A tryptophan on a helix, with tyrosines and an arginine nearby, marks the site where a nanobody is modelled against the DUF4248 domain-containing protein of Parabacteroides.

Target sequence: MKPTTYSMKELSAMYFPHSSIRSAGVQLKRWFVYNKPLMQALTDAGYYNGQKILTPKQVTLVFDYLGEP

Starting nanobody: QVQLQESGGGLVQAGGSLRLSCTASGRTDIIVSVGWFRQAPGKDREFVAAIRFVRGRTDNAGSVKGRFTISRDNAKNTVYLQMNSLKPEDTAVYYCAAGFTALTRKEEDYEYWGQGTQVTVSS

The predicted pose of the binder on its target:
């Protein structure tokens, strides 16, 4: 297991490589909102609206729920 | 907000093939993955296969591995389950389900469900 940080911009581009940076970010945040268990787990791990860089724990949660990009 | 419609079920001889379709409508942009489940008479509903939309990764239950292939056509908002080498024990109602979590086998992780399509495999 490798702890890794990623920015929201980096994750969005990894998930949506054919979208603009802005569109990819909107889509990733939409996936967060609709996945209530993920959003709760992220929030419990300190995630807040507007956060730009995710901690390794938060990145692991994203990959666990949405799959590796 | 998302509606799912299965089709392609029917009666087939053992050893035969069928392709099931699951067409999504409504707010399809929120879907992360689609799965197929089945329920045989007198049994609990069980996981069959799932596909996630990012990079098209798939997960198949051991009992159908090598025989069933899940795929999707983004242009048609449709997920397919190609079922080959069918056996009488594959007889069940097949349900498609859509959810927000990638590649999960848990029914509770799927938010939207179709009505089901009957597949009957005769000896």
């Amino acid at each position: 297991m490798k702890p890794t940080t990623y920015s929201m911009k980096e994750l969005s581009a990894m998930y949506f490589p054919h979208s603009s940076i802005r569109s990819a970010g909107v889509q990733l945040k939409r996936w967060f909102v609709y996945n209530k268990p993920l959003m709760q787990a992220l929030t419990d791990a300190g995630y807040y609206n507007g956060q730009k860089i995710l901690t390794p724990k938060q990145v692991t949660l994203v990959f666990d729920y949405l799959g590796e990009p | 907000q998302v509606q799912l419609q299965e089709s392609g079920g029917g009666l087939v001889q053992a050893g035969g093939s069928l392709r099931l379709s699951c067409t999504a409508s409504g707010r399809t942009d929120i879907i992360v993955s689609v799965g197929w489940f089945r329920q045989a008479p007198g049994k609990d509903r069980e996981f069959v296969a799932a596909i996630r939309f990012v990079r098209g990764r798939t997960d198949n239950a051991g009992s159908v591995k090598g025989r069933f292939t899940i795929s999707r056509d983004n242009a048609k908002n449709t997920v397919y389950l190609q079922m080959n080498s069918l056996k009488p024990e594959d007889t069940a109602v097949y349900y498609c389900a859509a959810g927000f979590t990638a590649l999960t086998r848990k029914e509770e992780d799927y938010e939207y469900w179709g009505q089901g399509t009957q597949v009957t495999v005769s000896s």

That tryptophan is the target's Trp31. Residues are numbered sequentially along each chain, without an antibody numbering scheme, and substitutions always belong to the binder. Every structure and binding verdict here comes from computation, not experiment. Each variant is built on the running best and compared with it.

## Positions 29 and 100

What happens with p.Asp29Thr in CDR1 and p.Phe100Trp in CDR3?

The variant ranks worse. Binder Asp29 forms a salt bridge with target Arg30, while binder Phe100 rests against target Tyr34 and Asn35. Threonine removes the charge and tryptophan adds bulk, but the variant cannot be placed reliably, so either could be responsible.

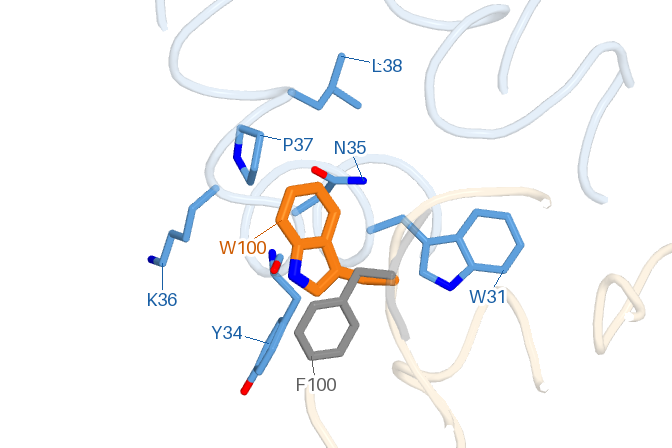
The p.Phe100Trp substitution, laid onto the earlier pose near target Tyr34 and Asn35, with the old side chain gray, the new one orange and target residues blue. Throughout, dashed lines are the polar contacts of just the one model drawn; the text counts only contacts that most of the models share.

## Positions 27 and 55

How do p.Arg27Trp in CDR1 and p.Arg55Val in CDR2 fare?

Predicted affinity is about unchanged. Binder Trp27 removes a positive charge near target Arg30 and trades a hydrogen bond to target Tyr34 for packing. Binder Val55 still meets target Pro69 but loses the hydrogen bond to its backbone. Gains and losses elsewhere may cancel, and the starting design stays.

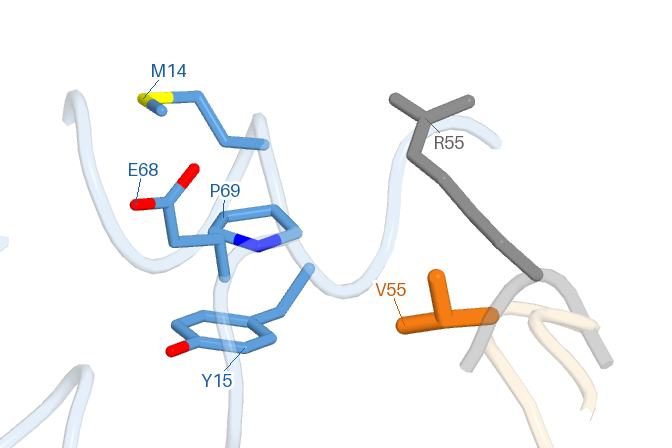
The p.Arg55Val substitution beside target Glu68 and Pro69.

## Positions 27 and 100

What comes of p.Arg27Asn with p.Phe100Pro?

The modelled interface improves, making this the running best. Binder Asn27 keeps the hydrogen bond to target Tyr34 without setting a like charge beside target Arg30. Binder Pro100 retains packing and a backbone hydrogen bond with target Asn35. Relieved repulsion or a stiffer CDR3 could explain the gain.

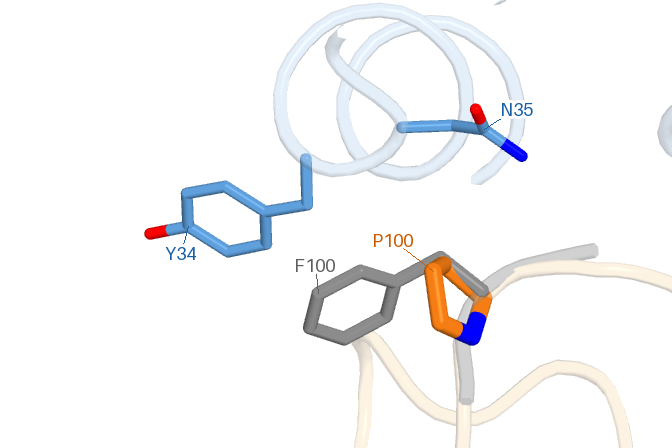
The p.Phe100Pro substitution beside target Tyr34 and Asn35.

## Positions 54 and 100

And p.Val54Pro in CDR2, together with p.Pro100Arg?

Predicted affinity falls sharply, and no dependable pose emerges. Binder Val54 had lain against target Tyr15 and Trp31, and proline may distort that loop. Arginine also puts a long, charged side chain where compact binder Pro100 met target Asn35.

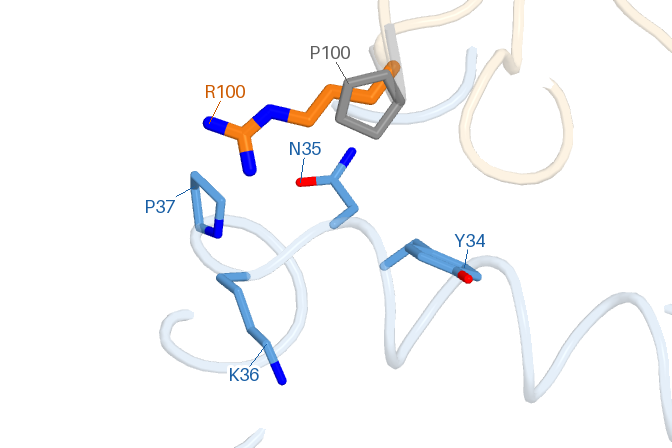
The p.Pro100Arg substitution near target Tyr34, Asn35 and Lys36.

## Position 27

What does p.Asn27Gln do alone?

It ranks about the same and is not kept. The longer binder amide only grazes target Tyr34, where asparagine made a hydrogen bond, suggesting that this bond contributes little here.

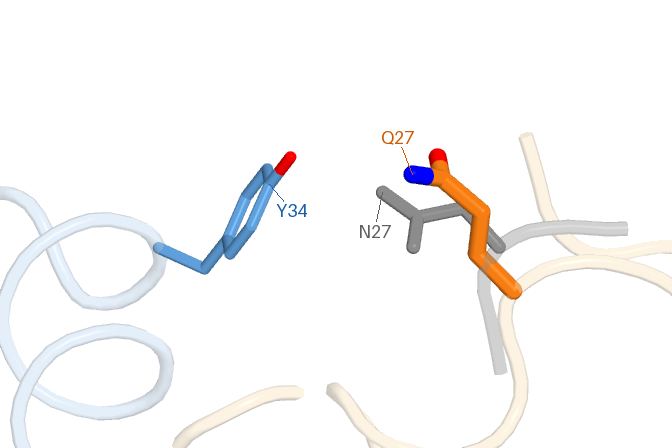
The p.Asn27Gln substitution beside target Tyr34.

## Positions 27, 31 and 100

How does the combination of p.Asn27His, p.Ile31Leu and p.Pro100Trp do?

It is predicted to bind far more weakly. Binder Asn27 had bonded to target Tyr34, binder Ile31 had brushed target Trp31, and binder Pro100 had met target Asn35. The new arrangement is uncertain. Both variants with binder Trp100 lack a reliable pose, hinting at excess bulk, though neither isolates it.

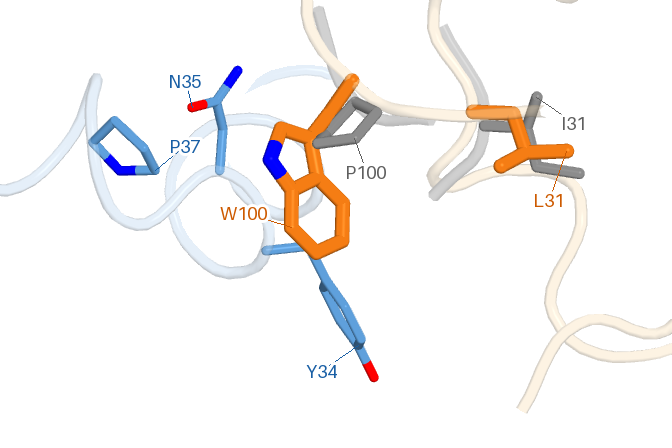
The p.Pro100Trp and p.Ile31Leu substitutions, with target Tyr34, Asn35 and Pro37.

## Positions 27, 52 and 102

What if p.Asn27Gln comes with p.Arg52Ala in CDR2 and p.Ala102Ser in CDR3?

This variant ranks better, and all three carry forward. Binder Gln27 now hydrogen-bonds to target Tyr34. Binder Ala52 gives up arginine's bonds to the backbone of target Gly67 and Glu68, while binder Ser102 preserves the backbone pairing with target Tyr65 and the contact with Leu66.

Binder Val32 and Thr101 gain packing against target Leu66 and Tyr65, respectively. Removing the long arginine may let the loops settle, but no single substitution can take the credit.

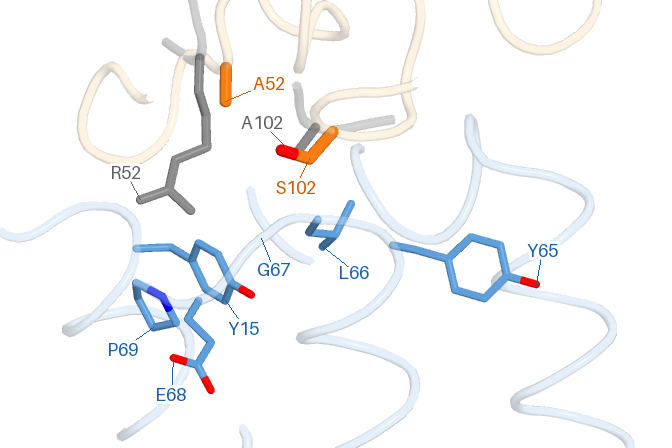
The p.Ala102Ser and p.Arg52Ala substitutions near target Tyr65, Leu66, Gly67 and Glu68.

## Positions 29, 31 and 54

What follows from the smaller side chains of p.Asp29Ser, p.Ile31Val and p.Val54Ala?

The modelled interface deteriorates badly. Binder Ser29 keeps backbone hydrogen bonds to target Gln27 and Trp31 but loses the salt bridge. Binder Ala54 reaches target Tyr15 but no longer Trp31 or Pro69. Both losses are plausible causes, and binder Gln27 also loses its hydrogen bond. Binder Val31, like isoleucine, makes only glancing contact.

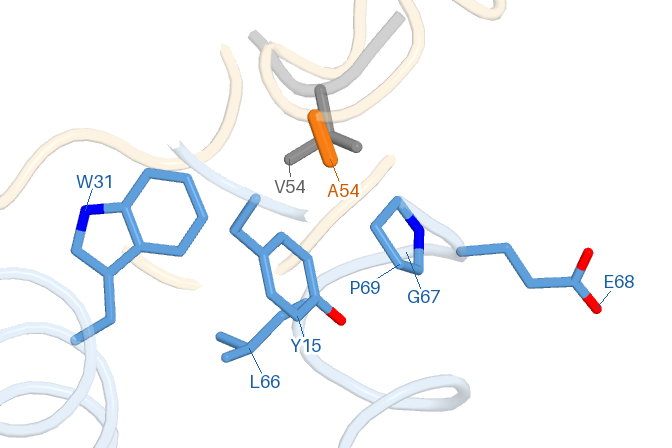
The p.Val54Ala substitution among target Tyr15, Trp31 and Pro69.

## Positions 54 and 101

How about p.Val54Ile with p.Thr101Ile?

The pair ranks far worse and has no trustworthy placement. Binder Ile54 may crowd the space valine filled among target Tyr15, Trp31 and Pro69. Binder Ile101 lacks a hydroxyl, the likely source of threonine's hydrogen bond to target Asn35.

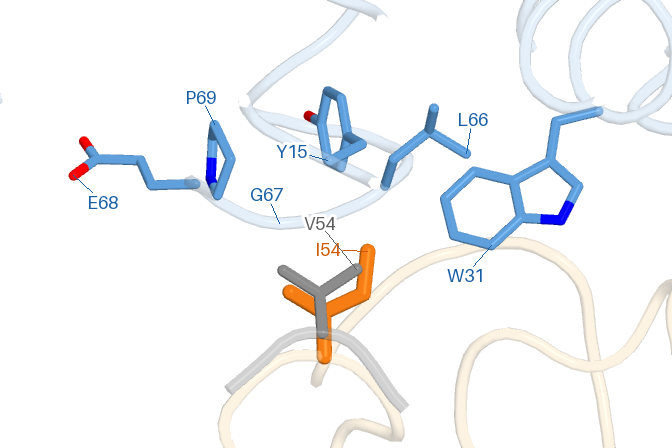
The p.Val54Ile substitution near target Tyr15, Trp31 and Pro69.

## Positions 29, 100 and 101

Where do p.Asp29Glu, p.Pro100Asn and p.Thr101Lys lead?

Predicted affinity falls steeply, leaving the pose unresolved. Binder Glu29 keeps the charge that paired with target Arg30 but changes its reach. The CDR3 substitutions remove proline's rigidity and threonine's fit against target Asn35 and Tyr65. Their effects cannot be separated.

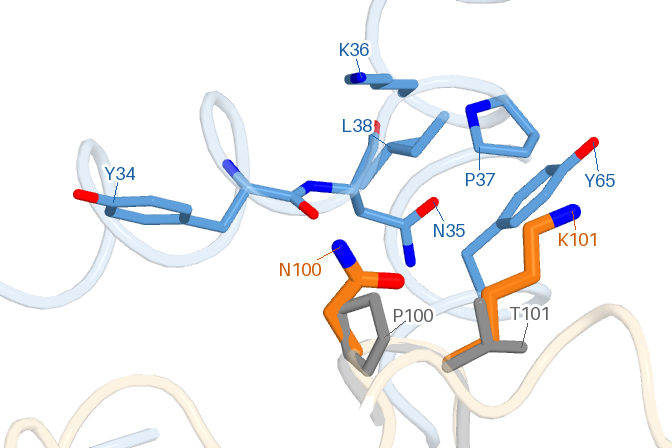
The p.Pro100Asn and p.Thr101Lys substitutions, laid onto the earlier pose near target Tyr34, Asn35 and Tyr65.

## Positions 55, 100 and 107

What is the effect of p.Arg55Gly, p.Pro100Phe and p.Glu107Arg?

Together they are predicted to diminish binding. Binder Gly55 loses contact with target Pro69, and binder Thr101 loses it with target Tyr65, which may account for the decline. Binder Phe100 reproduces proline's contacts with target Tyr34 and Asn35. Binder position 107, in CDR3, has no lasting target contact either way.

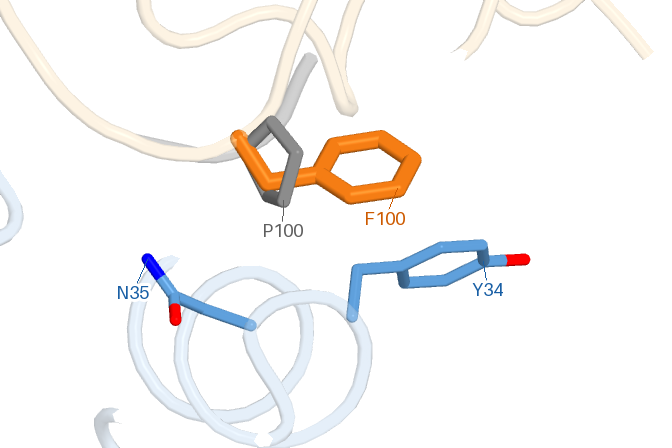
The p.Pro100Phe substitution beside target Tyr34 and Asn35.

## Positions 30, 31 and 54

How do p.Ile30Glu, p.Ile31Val and p.Val54Ile perform?

They rank far worse, with no reliable model of the complex. Glutamate puts a charge where binder Ile30 offered a nonpolar surface to target Tyr34, probably a poor trade. Binder Ile54 again appears in a much weaker-ranked variant, though never alone, while binder position 31 had little contact to lose.

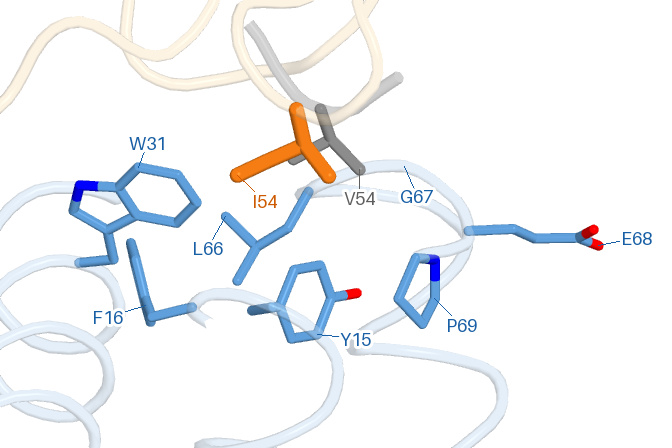
The p.Val54Ile substitution near target Tyr15, Phe16 and Trp31.

## Positions 55 and 102

What does pairing p.Arg55His with p.Ser102Asp bring?

The variant is predicted to bind much more weakly. Local contacts explain little: binder His55 adds a hydrogen bond to the backbone of target Pro69, and binder Asp102 adds contact with target Gly67. However, binder Val32 and Thr101 lose packing against target Leu66 and Tyr65. A negative charge may be unwelcome in a stretch containing target Asp64 and Glu68.

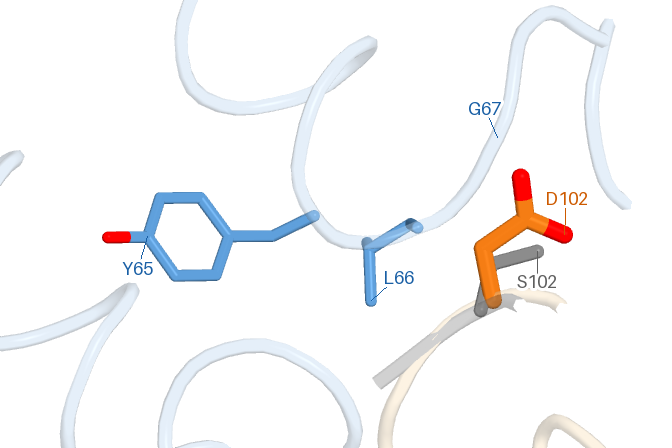
The p.Ser102Asp substitution beside target Tyr65, Leu66 and Gly67.

## Positions 27 and 102

What about two aromatics, p.Gln27Tyr and p.Ser102Trp?

The modelled interface deteriorates greatly, and the pose becomes uncertain. Binder Gln27 had bonded to target Tyr34, and binder Ser102 had paired backbones with target Tyr65. Since position 27 accepted tryptophan earlier, bulk at 102 obstructing that close pairing seems the likelier cause.

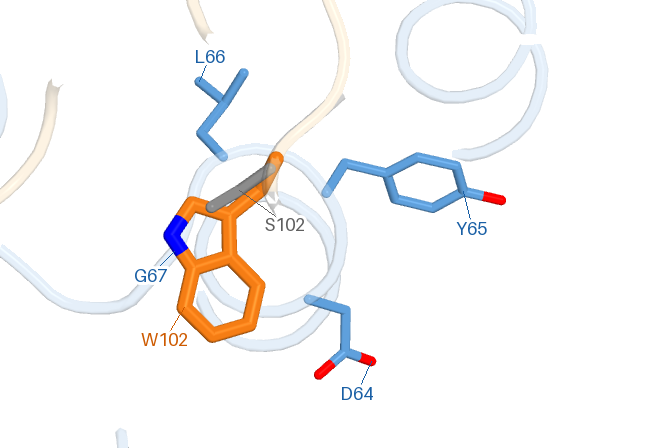
The p.Ser102Trp substitution near target Asp64, Tyr65 and Leu66.

## Proline at 29

How does p.Asp29Pro fare by itself?

Predicted affinity falls a long way. Binder Pro29 leans against target Tyr34, losing the salt bridge to target Arg30 and the backbone bonds to target Gln27 and Trp31. Proline has neither a charge nor a backbone NH. New contacts from binder Ile30 and Glu111 apparently cannot compensate.

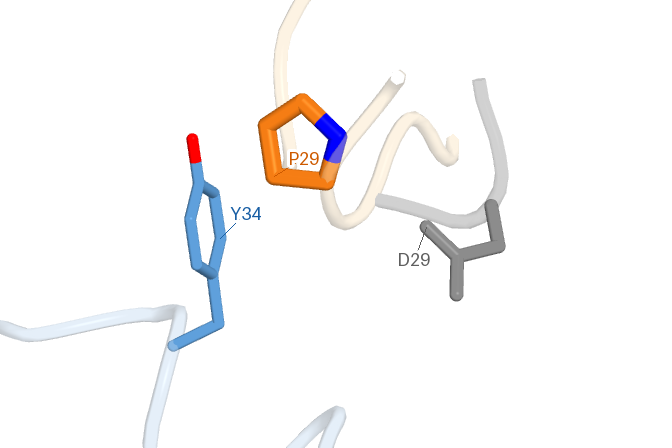
The p.Asp29Pro substitution beside target Tyr34, with the old binder laid onto the new pose.

## Isoleucine at 29

What happens with p.Asp29Ile?

It ranks far worse. Binder Ile29 lies against target Gln27 and Arg30 and keeps the backbone bond to target Trp31. The salt bridge and the bond to target Gln27 disappear, as does binder Thr101's contact with target Tyr65. Nonpolar packing seems a poor replacement for the charge pair.

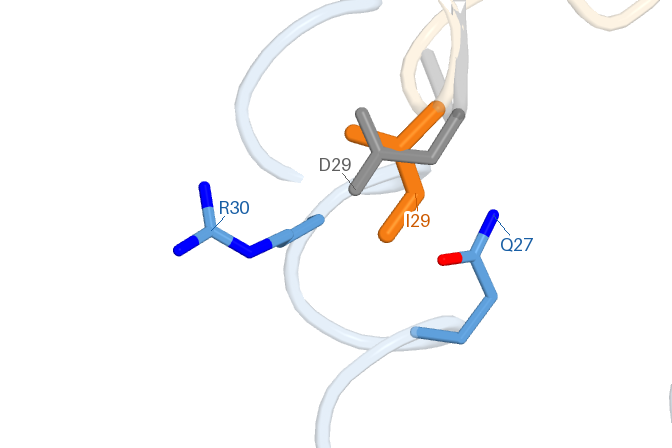
The p.Asp29Ile substitution beside target Gln27 and Arg30.

## Position 54

What does the similarly shaped side chain of p.Val54Thr do?

It is predicted to diminish binding. Binder Thr54 still meets target Tyr15 and Trp31 and gains a hydrogen bond to the backbone of target Glu68. It loses target Pro69, though, and binder Thr101 loses target Tyr65. This aromatic patch appears to prefer a methyl to a hydroxyl.

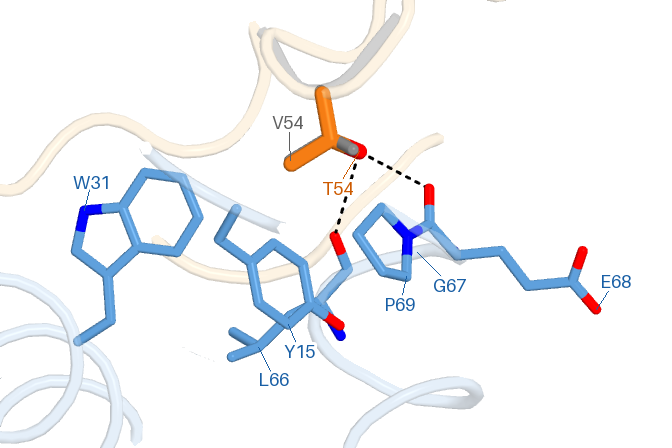
The p.Val54Thr substitution among target Tyr15, Trp31, Glu68 and Pro69.

## Position 102

What does an added methyl, p.Ser102Thr, do?

Predicted affinity rises, and the substitution is kept. Binder Thr102 preserves the backbone pairing with target Tyr65 and extends its packing from target Leu66 to Tyr65 and Gly67. The methyl probably fills spare room without disturbing the backbone.

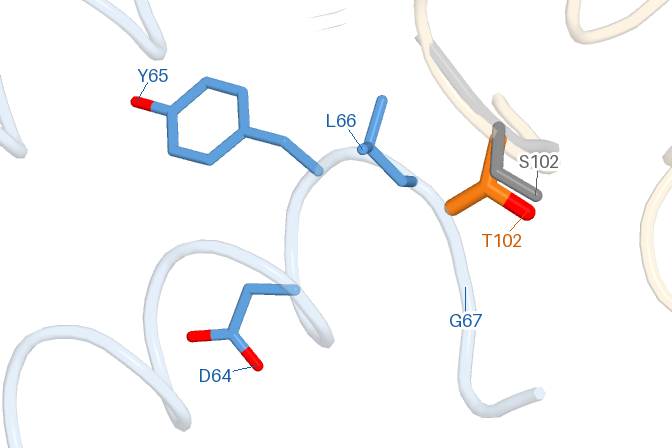
The p.Ser102Thr substitution beside target Tyr65, Leu66 and Gly67.

## What the target wants

That variant is the overall best, carrying p.Arg27Gln, p.Arg52Ala, p.Phe100Pro and p.Ala102Thr relative to the start. It ranks far better than the starting nanobody, and its predicted interface is moderately confident.

Final nanobody: QVQLQESGGGLVQAGGSLRLSCTASGQTDIIVSVGWFRQAPGKDREFVAAIAFVRGRTDNAGSVKGRFTISRDNAKNTVYLQMNSLKPEDTAVYYCAAGPTTLTRKEEDYEYWGQGTQVTVSS

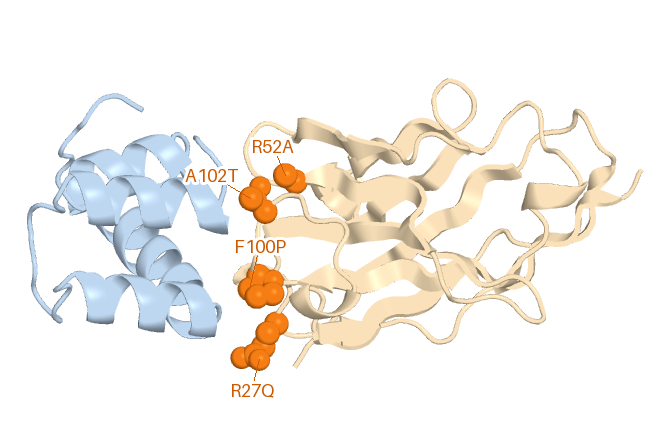
The final complex, with the target pale blue, the binder pale orange and side chains that differ from the start as orange spheres.

The predictions favor aspartate at binder position 29, pairing with target Arg30 while its backbone bonds to target Gln27 and Trp31. Around it they favor nonpolar packing: binder Ile30 against target Tyr34, binder Val32 against target Trp31 and Leu66, and binder Val54 among target Tyr15, Trp31 and Pro69. Binder Arg55 also covers target Pro69.

In CDR3, they favor compact side chains that allow close hydrogen bonding: binder Pro100 and Thr101 at target Asn35, and binder Thr102 along target Tyr65 to Gly67. The best designs also have a neutral amide at binder position 27 and alanine at 52, though both arrived with other changes.

The clearest things to avoid are losing the acid at binder position 29 and making position 54 polar. With less certainty, the predictions also disfavor resizing binder Val54, replacing Thr101, or putting tryptophan or a charge at binder positions 100 and 102.